Engineer: The target is a DUF2922 domain-containing protein from Dethiosulfovibrio: MKTVKMTFGRSDGTKKSISLKHAKETLTETEVRTAMQSVIDNGAVLPAVTTIVEAELIDRTVEEIITQ

The starting antibody Fv has a heavy chain (HC) and a light chain (LC), each numbered sequentially: VH: QVQLQESGPGLVKPSETLSLTCTVSGGSISNFVDWWGWIRQPPGKGLEWIGSIAYTGTTYYNPSLKSRVTISVDTSKNQFSLKMNSMTAADTAVYYCARLVIGFEDEDEGFYQYMFAYWGQGTLVTVSS VL: QSALTQPPSVSGAPGQRVAISCTGSSANIGAGYSVHWYQQLPRTAPKLLIYGGSERPSGVPDRFSGSQSGTSASLVITGLQPEDEADYFCQSRDSNRRSYVFGTGTKVTVL

Folding the sequences together gives this model.
């Protein structure tokens, strides 16, 4: 299962992250920047996010060491 | 500025299939944070969500309509579409397409509420013999 | 299919306060999903009015306010104006069905 973690900056220097699960296997920098810019432009994430800081594609695997 | 426009026939005969297309302009449908939806409103009545699609083709449908609805996306044309089979007079409604955008949520719960932030003008579809 | 329950109509004179209830269940509002509100002026598409339970988009007057608690939400209009005459719909998400649900709609009449 892959997760895209997008980190935004605010004008006061604080940060906000949004994570979306089940991301596509690959994402280009252009696709990610376009999506993050649209989140900024839509203005529905408050307090307002104004800059793109970073984005990570996280691939997590889980091994159950102890089961019921 | 992203704009949406519905297109398709305004008159459908009973038992036939409705086919509508939503054309997106001023922005790309290929945005992984967005969903694209169809909503209808019978004359003088409330809003009913029909279904939503991501640009990858992943879909969710209203369970009460799922058996006869197909939503598809064509990223090369910047469009998404609705097909609804077996139309009856009860399906007469204004059909809207919409852009669903991610909004404010409590990140600790991991739930993001999408909202219908941008709507097309709507197109009336009448089912009449 | 479940819809969120709203009163069919409310009315008030100009300058008065009206409130519109939106009643859901533990499967939607009660599961912690935010309530959004839409204003639909006659013969127009719905417009986002309140999101995240209480947030106003740019351009929405502060006489519109929203709140939610438990399994219910409320939209309040203070200082009622003639242009507020419209249909109002609440909307949430249904966790059991992975679907969006709208309220039954409330017609606001300005007397």
């Amino acid at each position: 299962m892959k997760t895209v973690k997008m980190t935004f900056g605010r004008s006061d220097g604080t940060k906000k992250s949004i994570s979306l699960k089940h991301a596509k296997e690959t994402l280009t920098e252009t696709e990610v920047r376009t999506a993050m810019q649209s989140v900024i432009d839509n203005g529905a994430v408050l307090p307002a996010v104004t800059t793109i800081v970073e984005a990570e594609l996280i691939d997590r695997t889980v091994e159950e060491i102890i089961t019921q | 500025q992203v704009q949406l426009q519905e297109s398709g026939p305004g008159l459908v005969k009973p038992s036939e299939t409705l086919s509508l297309t939503c054309t997106v302009s001023g922005g790309s449908i290929s945005n992984f944070v967005d969903w694209w939806g169809w909503i209808r409103q019978p004359p003088g009545k409330g809003l009913e969500w029909i279904g939503s699609i991501a640009y990858t083709g992943t879909t969710y449908y209203n369970p009460s309509l799922k058996s006869r609805v197909t939503i598809s996306v064509d990223t090369s044309k910047n469009q998404f579409s609705l097909k609804m089979n077996s139309m009856t007079a009860a399906d007469t409604a204004v059909y809207y397409c919409a852009r669903l955008v991610i909004g404010f949520e409590d990140e600790d719960e991991g739930f993001y509420q999408y909202m219908f932030a941008y709507w097309g003008q709507g197109t009336l579809v009448t089912v009449s013999s | 299919q479940s819809a969120l329950t709203q009163p069919p109509s409310v009315s008030g004179a100009p300058g008065q306060r009206v409130a519109i209830s939106c009643t859901g269940s533990s499967a939607n509002i009660g599961a912690g999903y935010s309530v959004h509100w839409y204003q639909q002026l006659p013969r127009t598409a719905p417009k986002l009015l309140i999101y995240g339970g209480s947030e106003r988009p740019s351009g929405v007057p502060d006489r519109f306010s929203g709140s939610q608690s438990g399994t219910s939400a409320s939209l309040v209009i203070t200082g009622l104006q003639p242009e507020d005459e419209a249909d109002y719909f609440c909307q949430s998400r249904d966790s059991n069905r992975r679907s969006y649900v709208f309220g039954t709609g409330t017609k606001v009449t300005v007397l």

Analyst: All structures and binding effects here are computed, not measured.

Engineer: With HC S30T+I102L+Q113S, does the binder become less sticky toward the target?

Analyst: No, it is predicted to be stickier, and becomes the best design so far. In CDR-H3, HC Ile102 only grazes the target, whereas Leu102 settles against target Ile18. Leucine's different branching may suit that hydrophobic strand, though HC positions 30 and 113, which make no lasting contact, could also contribute.

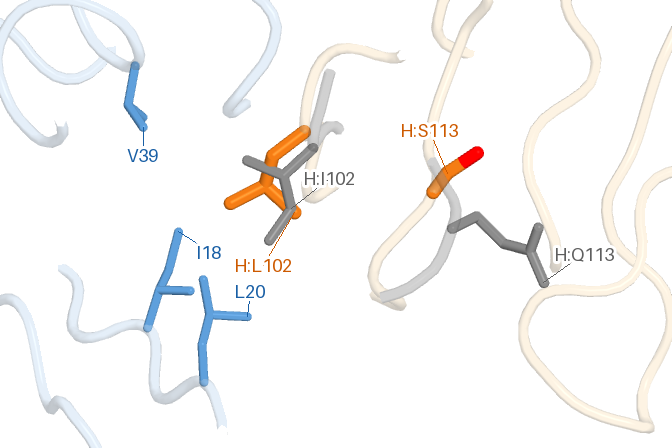
HC I102L+Q113S with target Ile18, Leu20 and Val39, showing old side chains in gray, new ones in orange and target residues in blue. Here and below, any dashes link polar atoms that lie close in one sampled model; the text follows the consensus of the predictions, so the two can differ.

Engineer: True or false: HC A54Y+G103L+E107S strengthens binding.

Analyst: False; predicted binding is essentially unchanged, so the mutant is not kept. HC Leu103 rests on target Ala44 and Leu46, where glycine offered little, and HC Asp106 gains a salt bridge to target Arg10. However, HC Met115 and LC Tyr51 come off target Ala44, perhaps cancelling those gains.

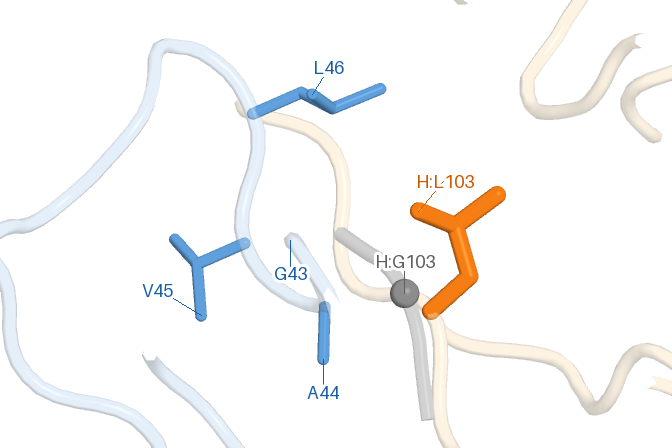
HC G103L with target Gly43, Ala44, Val45 and Leu46.

Engineer: Would HC N31R+G103Y+Y112F disrupt binding?

Analyst: Yes, predicted binding is severely disrupted, with no reliable bound structure. HC Asn31 had hydrogen-bonded to target Ser38, and HC Tyr112 to the backbone of target Ser19. A long arginine and a ring lacking its hydroxyl could forfeit those bonds.

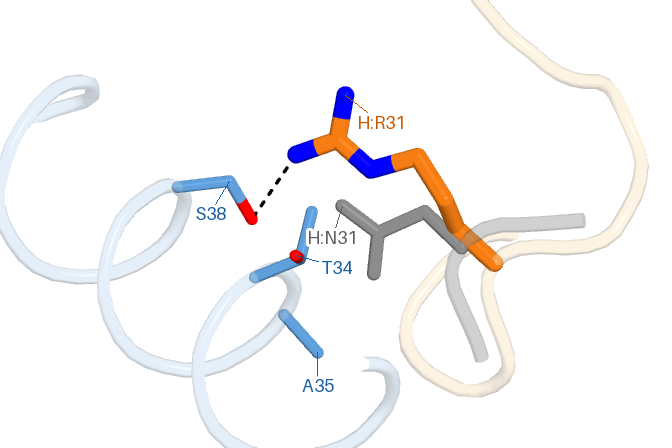
HC N31R with target Thr34, Ala35 and Ser38.

Engineer: Where does HC L102H+E107G with LC Y51G land relative to the best design so far?

Analyst: Far below it in predicted binding, and its placement is uncertain. Polar histidine replaces the leucine lying against target Ile18, while LC Gly51 lacks the ring that covered target Gly43, Ala44 and Leu46. Either could be costly.

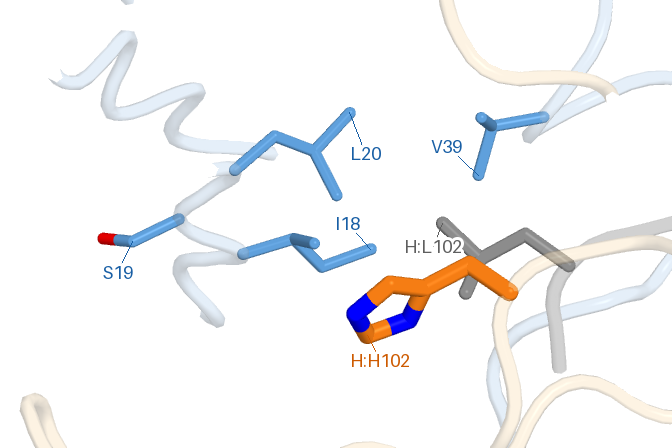
HC L102H with target Ile18, Ser19, Leu20 and Val39.

Engineer: Does HC N31L+F104I+Y118F with LC Y51W make the binder less sticky?

Analyst: Yes, it is predicted to be less sticky. HC Leu31 lies against target Thr34 and Ala35 but cannot reproduce asparagine's hydrogen bond to Ser38, a plausible cost. HC residue 104 shifts from target Lys16 to Leu46, and LC Trp51 keeps tyrosine's packing but loses its bond to the target Gly43 backbone.

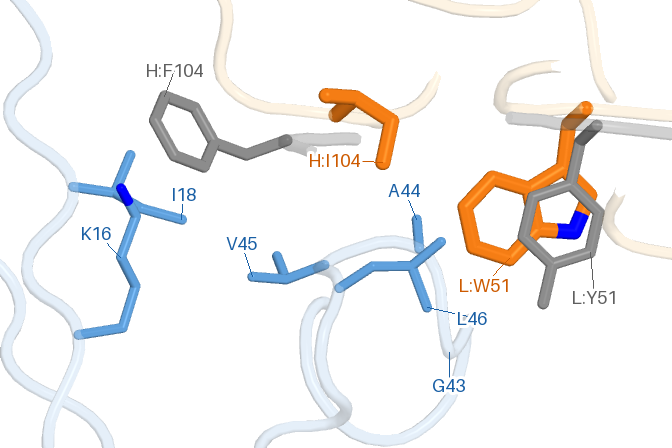
LC Y51W and HC F104I with target Lys16, Gly43, Ala44 and Leu46.

Engineer: True or false: HC V33I+E105D+E107D with LC E55A strengthens binding.

Analyst: False; computed binding gets much weaker. HC Ile33 retains valine's contacts with target Met6, Leu20 and Ala35 but loses Val39, suggesting that the larger side chain fits poorly. LC Ala55 no longer reaches target Leu46, and HC Val101 leaves target Asn42, so the blame may be shared.

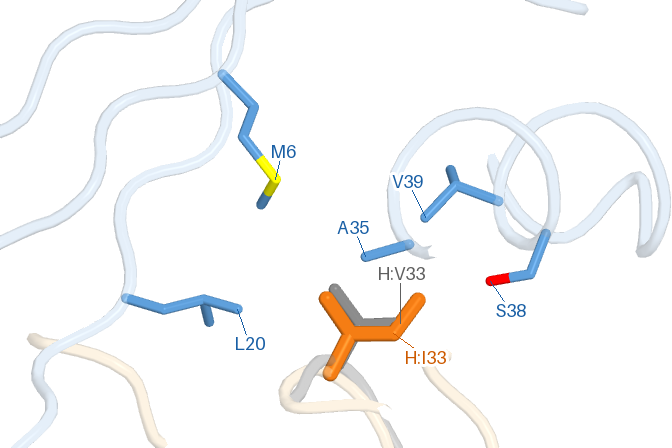
HC V33I with target Met6, Leu20, Ala35 and Val39.

Engineer: Would HC L102S+G103I+Y112F disrupt binding?

Analyst: Yes, binding is expected to weaken. Small, polar HC Ser102 gives up target Ile18, and HC Phe112 loses tyrosine's contacts with target Ile18, Ser19 and Leu20. HC Ile103 only skims the surface. HC Phe104 picks up target Leu20 and Ala44, apparently too little to compensate.

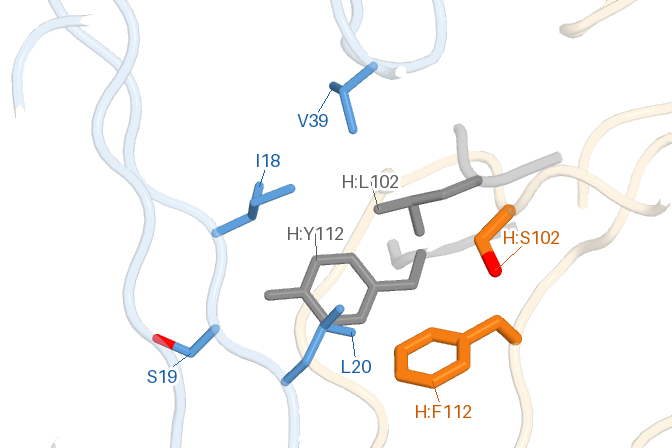
HC L102S+Y112F with target Ile18, Ser19, Leu20 and Val39.

Engineer: Where does HC N31G+Y55N+T56Q+L102F land against the best design so far?

Analyst: Far below it, by prediction. The mutations replace HC Asn31, which bonded to target Ser38, and HC Tyr55 and Thr56, which leaned on target Lys24. They also put a bulky ring where leucine met target Ile18. Without a trustworthy complex, the cause stays open.

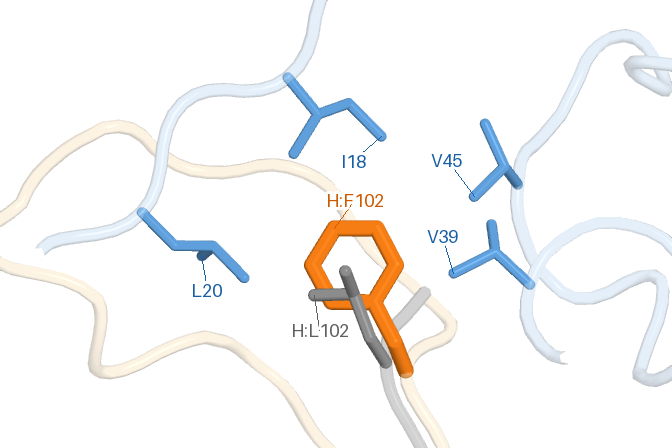
HC L102F overlaid on the earlier design's pose, with target Ile18, Leu20, Val39 and Val45.

Engineer: With HC T56S+G103L and LC R97S, does the binder become less sticky?

Analyst: No, it is modelled as stickier and is now the best design so far. HC Leu103 adds a hydrophobic side chain against target Ala44 and Leu46, and HC Leu102 and Phe104 reach target Leu20. HC Ser56 lets go of target Lys24, HC Val33 of target Met6, and LC position 97 stays off the interface. HC G103L also appeared in a mutant that merely drew level, so its companions seem to matter.

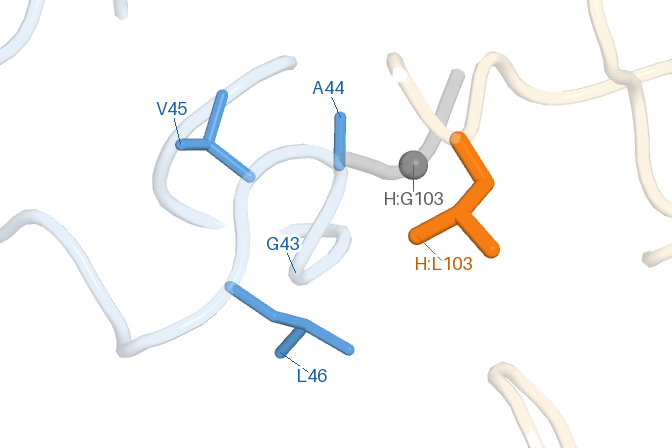
HC G103L with target Gly43, Ala44, Val45 and Leu46.

Engineer: True or false: HC N31D+E107D+Y114W strengthens binding.

Analyst: False; predicted binding gets far weaker, and no dependable complex emerges. Aspartate keeps asparagine's shape but brings a charge that may be unwelcome beside target Ala35 and Ser38. HC Tyr114 had no stable contact, though tryptophan there could distort CDR-H3.

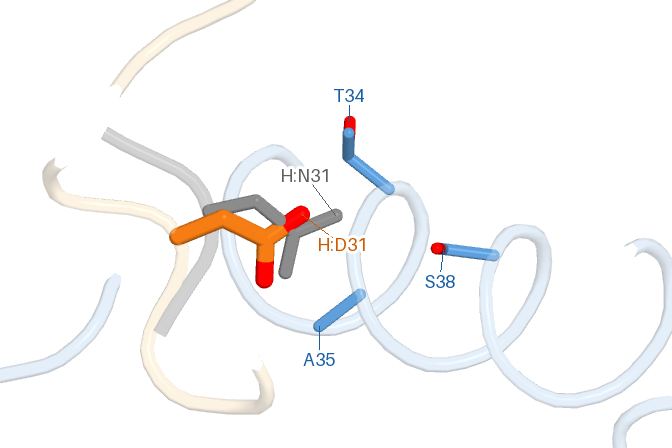
HC N31D with target Thr34, Ala35 and Ser38.

Engineer: Would HC V33I+L103G+M115Y disrupt binding?

Analyst: Yes, badly, according to the prediction, which cannot place the binder with confidence. Glycine removes the side chain covering target Ala44 and Leu46, and isoleucine may crowd the spot where HC Val33 meets target Leu20, Ala35 and Val39. HC Met115 only brushed target Asn42.

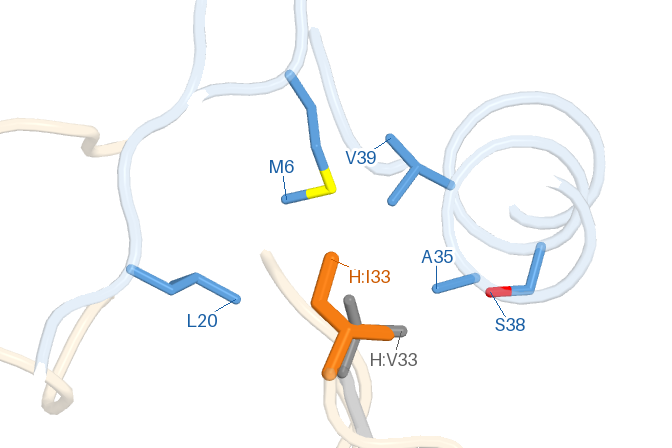
HC V33I with target Met6, Leu20, Ala35 and Val39.

Engineer: Where does HC N31T+V101S+E109Y land relative to the best design so far?

Analyst: Far below it in computed binding, with no clear bound arrangement. Each mutation replaces a working residue: HC Asn31 bonded to target Ser38, HC Val101 rested on target Asn42, and HC Glu109 formed a salt bridge with target Lys21 that neutral tyrosine cannot make.

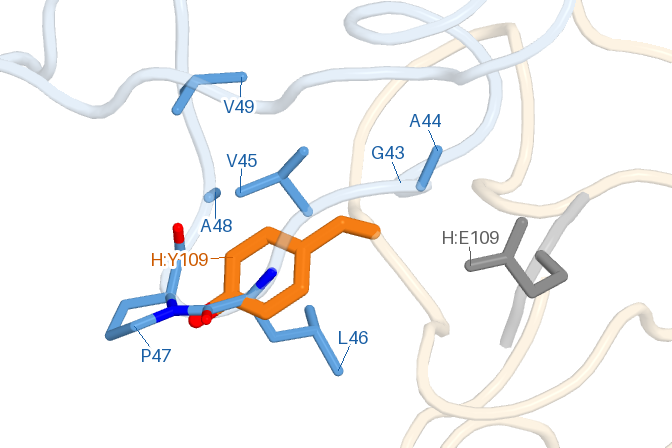
HC E109Y overlaid on the earlier design's pose, with target Gly43 through Val49.

Engineer: Does HC Y55G+R99G+L103Q make the binder less sticky?

Analyst: Yes, it is predicted to be much less sticky, and its position is unresolved. HC Tyr55 had both packed against and hydrogen-bonded to target Lys24. Polar glutamine probably suits target Ala44 and Leu46 less than leucine does, and the new glycines may loosen the binder's loops.

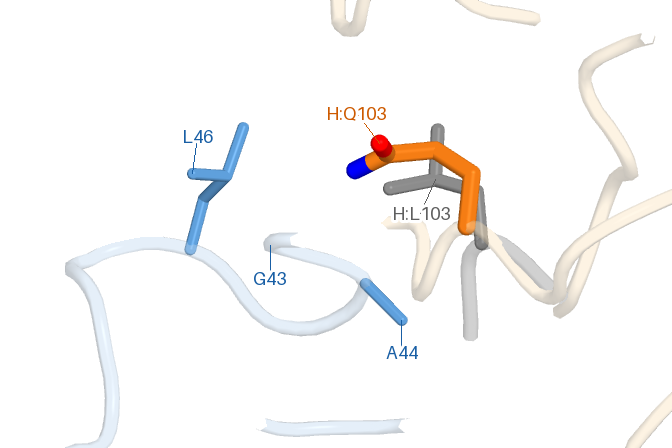
HC L103Q with target Gly43, Ala44 and Leu46.

Engineer: True or false: HC R99Q+E105P+Y112P with LC Y100E strengthens binding.

Analyst: True, predicted binding improves, making this the best design so far. HC Phe104 and Asp106 gain backbone-to-backbone hydrogen bonds with target Leu46, and HC Phe104 also meets target Val45. HC Pro105 hardly touches the target but may stiffen the loop for this pairing, though its effect is not isolated. HC Pro112 surrenders tyrosine's contacts with target Leu20 and Lys21, so those appear dispensable here. Contacts at HC position 99 and LC position 100 are unchanged.

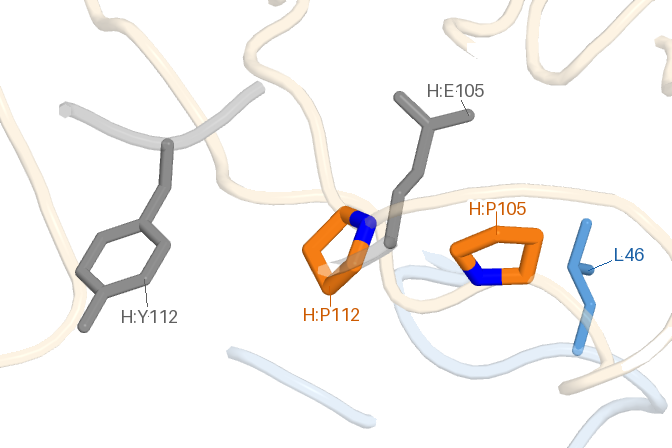
HC E105P+Y112P with target Leu46, the old binder overlaid on the new pose.

Engineer: Would HC S56T+E107D+M115R with LC E55Y disrupt binding?

Analyst: Yes, modelled binding weakens. HC Arg115 hydrogen-bonds to the backbone of target Asn42, a residue methionine only grazed, and LC Tyr55 keeps glutamate's contact with target Leu46. But LC Tyr51 loses its bond and packing with target Gly43, which may outweigh the gain.

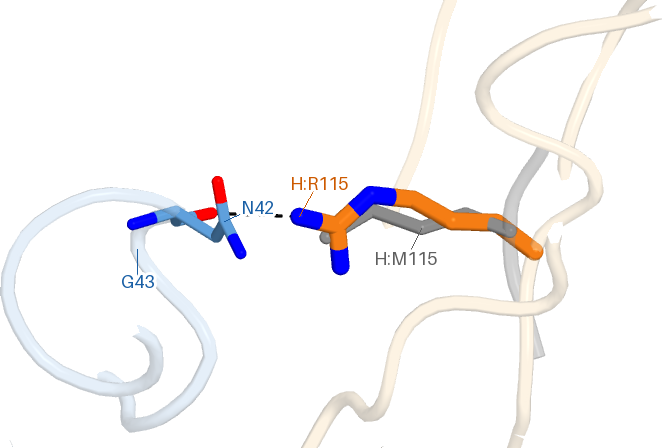
HC M115R with target Asn42 and Gly43.

Engineer: Where does HC T30S+A54Y+L103G with LC P57S land against the best design so far?

Analyst: Far below it, by prediction, with no convincing bound structure. Of the replaced residues, only HC Leu103 had a firm hold, on target Ala44 and Leu46. Its loss is the simplest explanation, though the other mutations could act indirectly.

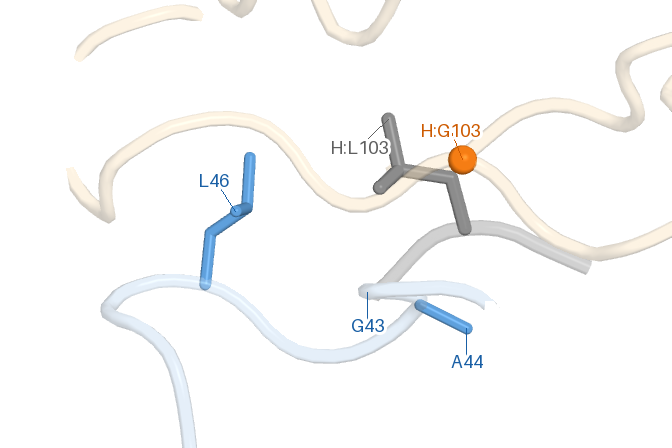
HC L103G overlaid on the earlier design's pose, with target Gly43, Ala44 and Leu46.

Engineer: Which design is best overall?

Analyst: The one carrying HC S30T+T56S+R99Q+I102L+G103L+E105P+Y112P+Q113S and LC R97S+Y100E. It is predicted to bind far better than the start, with a confidently modelled interface. Its sequence is: VH: QVQLQESGPGLVKPSETLSLTCTVSGGSITNFVDWWGWIRQPPGKGLEWIGSIAYSGTTYYNPSLKSRVTISVDTSKNQFSLKMNSMTAADTAVYYCAQLVLLFPDEDEGFPSYMFAYWGQGTLVTVSS VL: QSALTQPPSVSGAPGQRVAISCTGSSANIGAGYSVHWYQQLPRTAPKLLIYGGSERPSGVPDRFSGSQSGTSASLVITGLQPEDEADYFCQSRDSNSRSEVFGTGTKVTVL

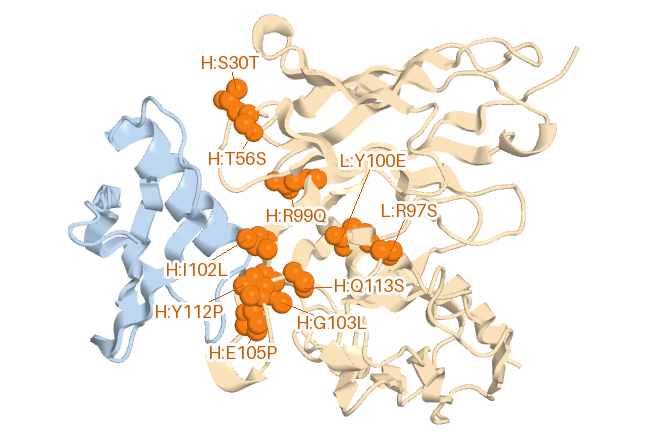
The final complex, with the target in pale blue, the binder in pale orange and side chains that differ from the start as orange spheres.

Engineer: What does this target want from a binder?

Analyst: The predictions favor a hydrophobic anchor in CDR-H1. Aromatic HC Phe32, never mutated here, contacts target Val4, Met6, Leu20, Leu27, Val32 and Ala35. Beside it, compact HC Val33 fits against target Leu20, Ala35 and Val39, and neutral, polar HC Asn31 bonds to target Ser38.

They also favor a CDR-H3 that follows the target's Ala44 to Pro47 loop, with hydrophobic HC Leu103 and Phe104, and backbone pairing on either side of HC Pro105. Tyrosines supply packing and hydrogen bonds, HC Tyr55 at target His22 and Lys24, and LC Tyr51 at target Gly43. HC Val101 adds packing on target Asn42, as LC Glu55 does on target Leu46.

The predictions argue against replacing HC Asn31, enlarging HC Val33, making HC position 102 or 103 polar, returning HC Leu103 to glycine, or removing either of those tyrosines. Each of these mutations came with others, so the individual warnings remain inferences.